# Shaping a minibinder interface on an ArnR1-like protein

The target is an ArnR1-like winged helix-turn-helix domain-containing protein from Archaeoglobales.

Target sequence: MEELIGHITSNRSKIKVLEVLSRKSADIRTISKITRIPLKILEGVVKELEADGILRDEDGELKITERGLRVIANLKGI

Starting binder sequence: MRSREERERQFEELWRLYSEVIPDADSDDYRMFYRLKDSMSDREFREFYREVRRELLRNLRELRRSR

The predicted pose of the binder on its target:
Amino acid sequence: MEELIGHITSNRSKIKVLEVLSRKSADIRTISKITRIPLKILEGVVKELEADGILRDEDGELKITERGLRVIANLKGI
Amino acid sequence: MRSREERERQFEELWRLYSEVIPDADSDDYRMFYRLKDSMSDREFREFYREVRRELLRNLRELRRSR
Repeated sequence: MEELIGHITSNRSKIKVLEVLSRKSADIRTISKITRIPLKILEGVVKELEADGILRDEDGELKITERGLRVIANLKGI
Repeated sequence: MRSREERERQFEELWRLYSEVIPDADSDDYRMFYRLKDSMSDREFREFYREVRRELLRNLRELRRSR
């Protein structure tokens, strides 16, 4: 868990994606617009976050998981 | 000096542009970006470069206009 948190929180692109999804679910194009991460790069970011169990894809709508919420809570000072 | 050096030059250009759009991107973001590059054939990278560069330049124009 600590190693996973360190991996994610040291990647600014992943943090930006998690910050968006902590507030609302969204499709990848919406996240791309909000974060300004190009779509093809964002696809790679999302794939890595899915592999770590941080977000899930529900029919094109990306949602943060409980594990992902723990990562965000850790970043905000816990 | 053909495709390998051109590919490396293009990759570094994309990273530079990415860092302007996402100025707090650091070494872990770079390594992730590098992994994406390494996963591609030369043809795939050329298409990736064209599309990503276009998006980054558009995002930079929008950022500069909103100032």

All structures and outcomes here come from computing and comparing models of the complex, not from measurement.

## The binder's first loop and helix 3

What happens when I22Q, in the loop after helix 1, is combined with V52L in helix 3?

Predicted binding is reduced, so the starting design remains the running best. Gln22 trades packing against target Lys16 and Ile37 for hydrogen bonds to Lys16 and the backbone of Thr35 and Arg36. Val52 touches target Pro38, Lys40 and Ile41, whereas Leu52 reaches only Pro38. This candidate alone cannot separate the two effects.

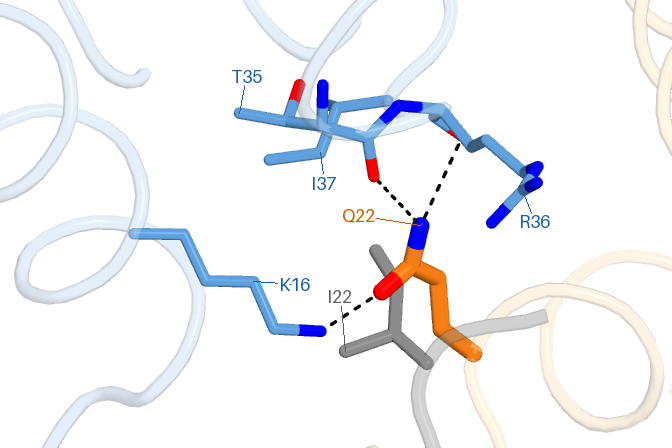
I22Q is shown with the old side chain in gray, the new one in orange, and target Lys16, Thr35, Arg36 and Ile37 in blue. The close-ups each come from a single predicted structure, whose polar contacts are dashed; the text follows the consensus of the predictions, so the two can differ.

How does the binder fare with V52W and E55V together in helix 3?

The modelled interaction gets much weaker. In the running best, both positions rest against target Pro38, and Glu55 hydrogen-bonds to the backbone of target Leu39. The candidate cannot be placed reliably on the target, so its contacts are unknown.

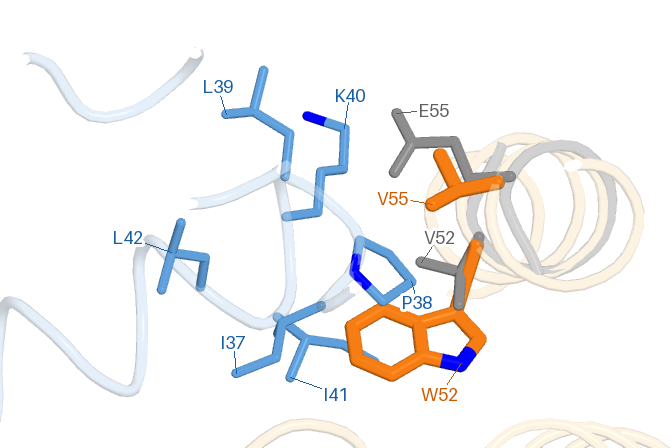
V52W and E55V are overlaid on the earlier design's pose, beside target residues Ile37 through Leu42.

What does D26L do in the loop?

It reduces predicted binding. Asp26 only grazes target Ser10, while Leu26 packs against Ser10 and Asn11. Elsewhere, binder Asp24 loses its salt bridge to target Lys16, and binder Met32 leaves target Asn11. A hydrophobic group may gain too little on this polar patch to repay those losses.

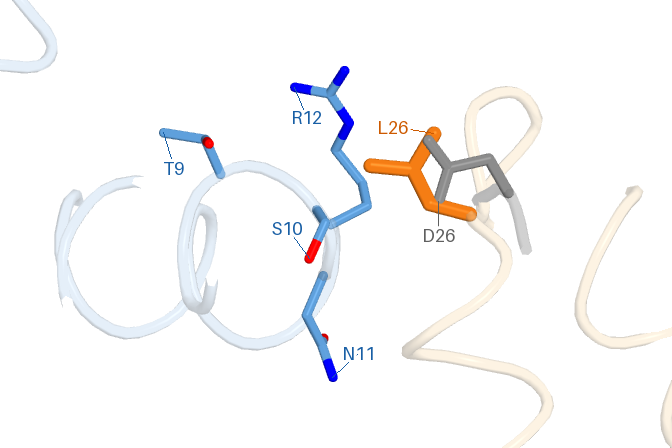
D26L appears with target Thr9, Ser10, Asn11 and Arg12.

What is the effect of V52W by itself?

Predicted binding is greatly reduced, and no dependable bound arrangement emerges. The compact Val52 sits among target Pro38, Lys40 and Ile41, where tryptophan's double ring probably has too little room.

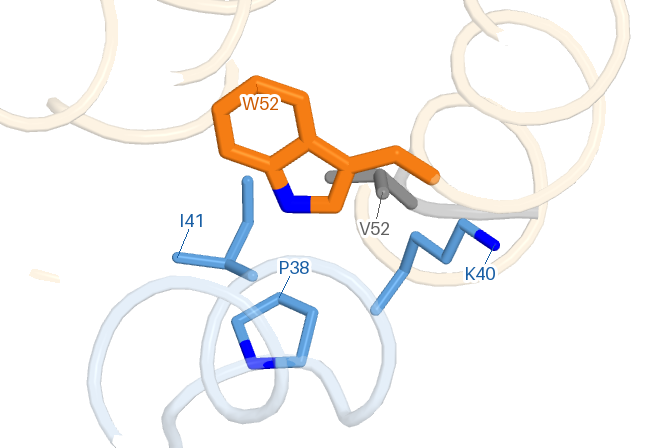
V52W is shown beside target Pro38, Lys40 and Ile41.

How does the loop change D26N compare with the running best?

The modelled interaction gets stronger, and D26N is carried forward. Where aspartate hardly reaches target Ser10, Asn26 hydrogen-bonds to its backbone. The two side chains are similar in size, but the amide can donate a hydrogen bond, which plausibly explains the gain.

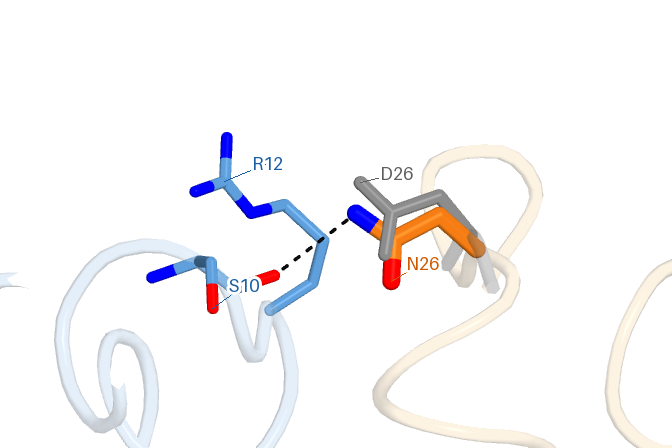
D26N appears with target Ser10 and Arg12.

What follows from N59M, farther along helix 3?

Predicted binding is sharply reduced. Asn59 hydrogen-bonds to the backbone of target Arg36, while Met59 only packs against Arg36 and Pro38. Binder Asp29 also loses contact with target Asn11. Nonpolar contact seems a poor substitute for this directional bond.

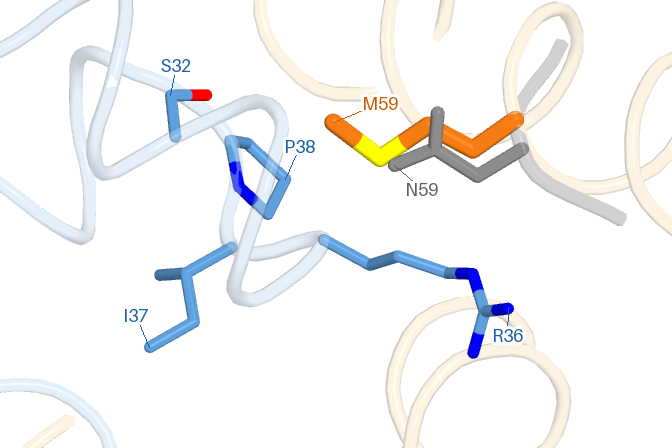
N59M is shown with target Ser32, Arg36, Ile37 and Pro38.

How does E55I, in the same helix, fare?

It makes the modelled interaction much weaker. Glu55 meets target Pro38 and the Leu39 backbone, but the isoleucine candidate's placement is too uncertain to compare contacts. A hydrophobic side chain may be ill suited to this position.

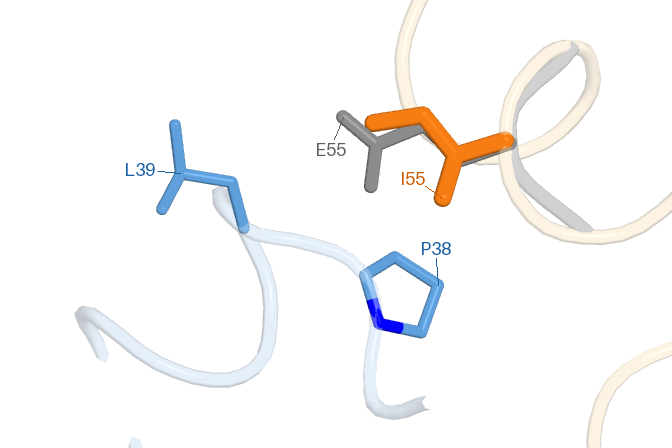
E55I is overlaid on the earlier design's pose, next to target Pro38 and Leu39.

## Helix 2 and the flanking contacts

What does M32L do in helix 2?

Predicted binding is essentially unchanged, and the running best keeps methionine. Leu32 retains the contacts with target Val45 and Glu48 but gives up Asn11, suggesting that this contact adds little.

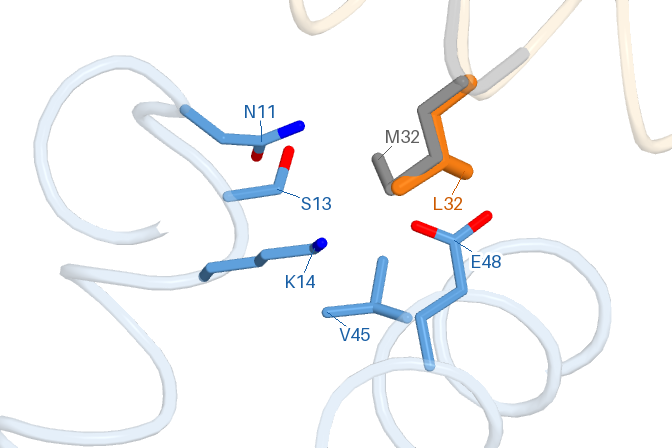
M32L is shown among target residues including Asn11, Val45 and Glu48.

And what about M32Y at the same position?

The modelled interaction gets weaker. Tyr32 leaves target Asn11, lies against Gly44, Val45 and Glu48, and hydrogen-bonds to the backbone of Gly44 and Val45. Meanwhile, binder Asp29 loses target Asn11, and binder Val52 loses target Lys40. Fitting the rigid ring may disturb the wider interface more than its new bonds help.

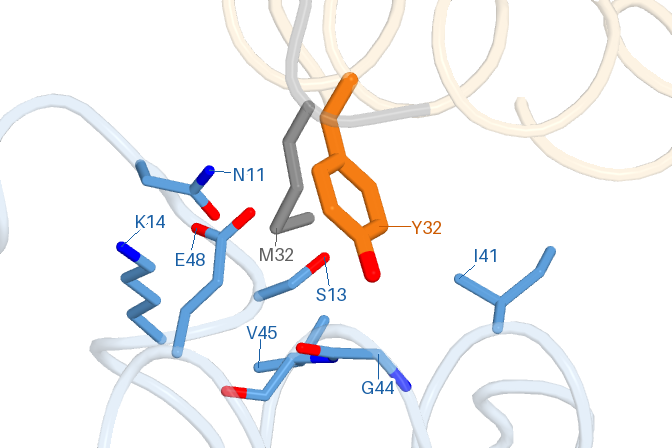
M32Y appears with target residues including Asn11, Gly44, Val45 and Glu48.

What happens when N26D in the loop is paired with F48L in helix 3?

Predicted binding is greatly reduced. Restoring Asp26 removes the hydrogen bond to target Ser10, and Leu48 keeps target Lys40 but loses the phenylalanine's contact with Ile41. Binder Tyr18 also loses target Ile41, while binder Ile22 and Asp29 lose target Lys16 and Asn11, respectively. Undoing D26N probably accounts for some of the decline, and thinner packing around Ile41 may add to it.

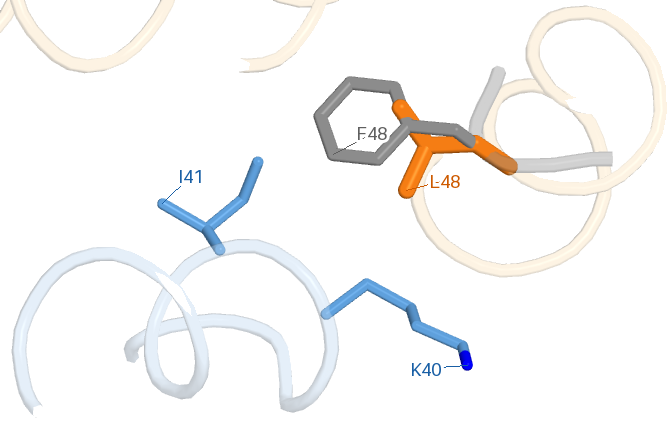
F48L is shown beside target Lys40 and Ile41.

How does V21A, in helix 1, affect the design?

The modelled interaction weakens. Val21 leans on target Arg36, whereas Ala21 makes no lasting contact. Binder Ile22, Asp24 and Asp29 also lose packing against target Lys16, Arg12 and Asn11, respectively, so valine's bulk may help seat the adjoining loop.

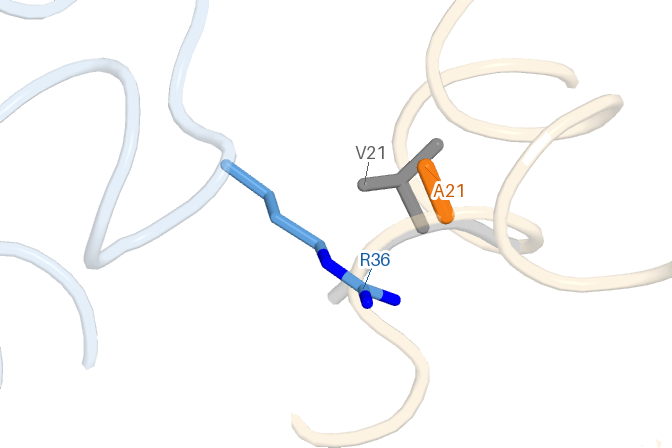
V21A appears next to target Arg36.

What does the loop change I22Q do on its own?

Predicted binding is improved, and I22Q joins D26N in the running best. Packing against target Lys16 and Ile37 gives way to hydrogen bonds with Lys16 and the backbone of Thr35 and Arg36, although binder Val52 loses target Lys40. Glutamine's amide both donates and accepts hydrogen bonds, which appears to suit this site. V52L is therefore the likely liability in the first candidate, though that candidate also lacks D26N.

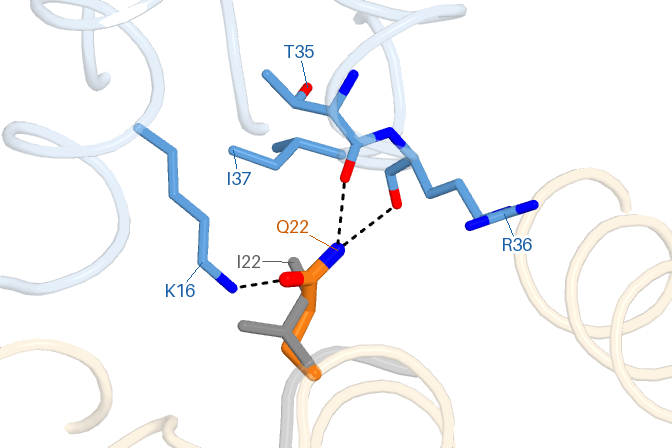
I22Q is shown with target Lys16, Thr35, Arg36 and Ile37.

What comes of making M32L and F33M together in helix 2?

The modelled interaction gets stronger, and both changes are kept. Leu32 again holds target Val45 and Glu48 without Asn11, and Met33 takes over phenylalanine's contact with target Ile41. Binder Leu36 gains packing against target Ile41 and Gly44, and binder Asp28 gains a backbone hydrogen bond with target Asn11. Flexible methionine may let the helix settle closer. However, F33M is never tried alone, and M32L is neutral only in an earlier design, so the credit belongs to the pair.

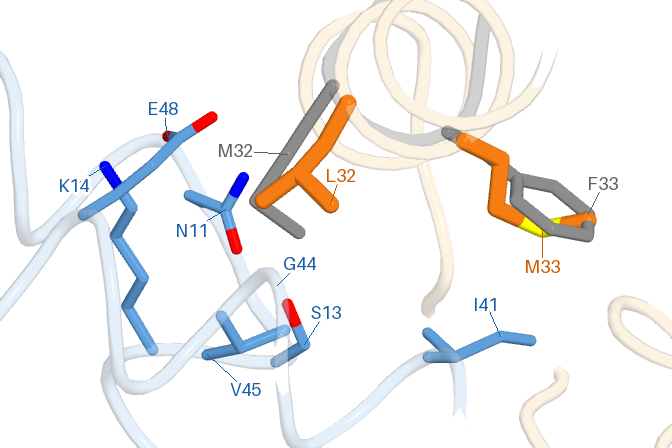
M32L and F33M appear with target residues including Asn11, Ile41, Gly44, Val45 and Glu48.

## Helix 3 beside target Pro38 to Lys40

How does the running best respond to E55L in helix 3?

Its predicted binding is greatly reduced. Leu55 still touches target Pro38, but its side chain cannot make glutamate's hydrogen bond to the Leu39 backbone. Like the valine and isoleucine candidates, this one puts a hydrophobic group where a polar one may be needed.

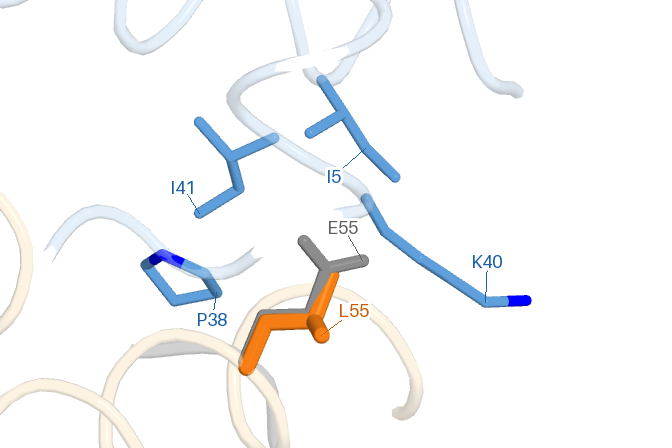
E55L is shown with the old binder overlaid on the new pose, near target Ile5, Pro38, Lys40 and Ile41.

What does E55S do at that position?

Predicted binding is about the same, and Glu55 stays. Ser55 also keeps target Pro38 and loses the bond to Leu39, so that bond alone cannot explain the leucine result. Polarity may matter more here than charge or any single contact.

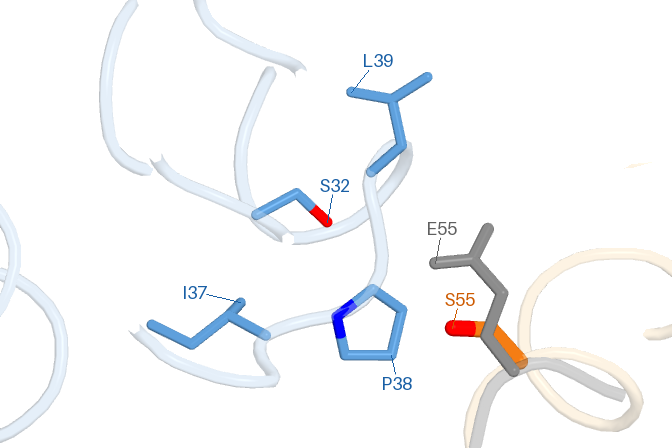
E55S appears with target Ser32, Ile37, Pro38 and Leu39.

What is the effect of E51H, one helical turn earlier?

The modelled interaction becomes far weaker, and the change is dropped. Glu51 merely brushes target Lys40, and the histidine candidate has no reliable placement, so contacts do not explain the size of the loss. Longer-range attraction between glutamate and lysine is one possibility.

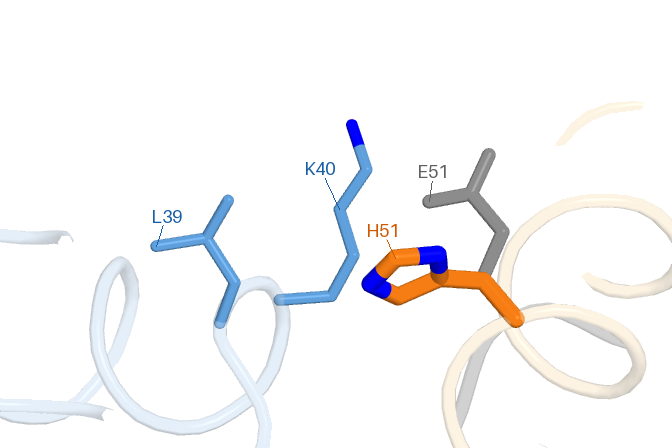
E51H is overlaid on the earlier design's pose, beside target Leu39 and Lys40.

## The whole interface

The best design overall carries I22Q, D26N, M32L and F33M. Its predicted binding is greatly improved over the start, and its interface is modelled with confidence.

Final binder sequence: MRSREERERQFEELWRLYSEVQPDANSDDYRLMYRLKDSMSDREFREFYREVRRELLRNLRELRRSR

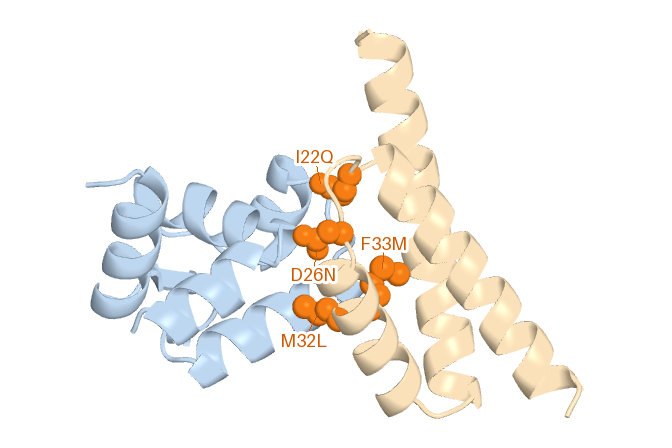
The final complex shows the target in pale blue and the binder in pale orange, with side chains that differ from the start as orange spheres.

The predictions favor a polar binder loop, with amides at positions 22 and 26. Gln22 bonds to target Lys16 and the Thr35 and Arg36 backbone, and Asn26 to the backbone of target Ser10. Nearby binder acids, never varied, complement this region: Asp24 pairs with target Arg12 and Lys16, while Asp28 and Asp29 hydrogen-bond along target Ser10 to Ser13. Binder Arg35 adds a salt bridge to target Glu48.

Around target Pro38, Ile41 and Val45, the predictions favor closely fitted hydrophobic packing, supplied by binder Tyr18, Leu32, Met33, Leu36, Phe48, Val52 and Leu56. They also favor keeping binder Val21 and Asn59 against target Arg36, glutamate at position 51, and a polar residue such as glutamate or serine at 55.

The binder changes they disfavor are extra bulk at 52, tyrosine at 32, alanine at 21, histidine at 51, and hydrophobic replacements at 26, 55 and 59.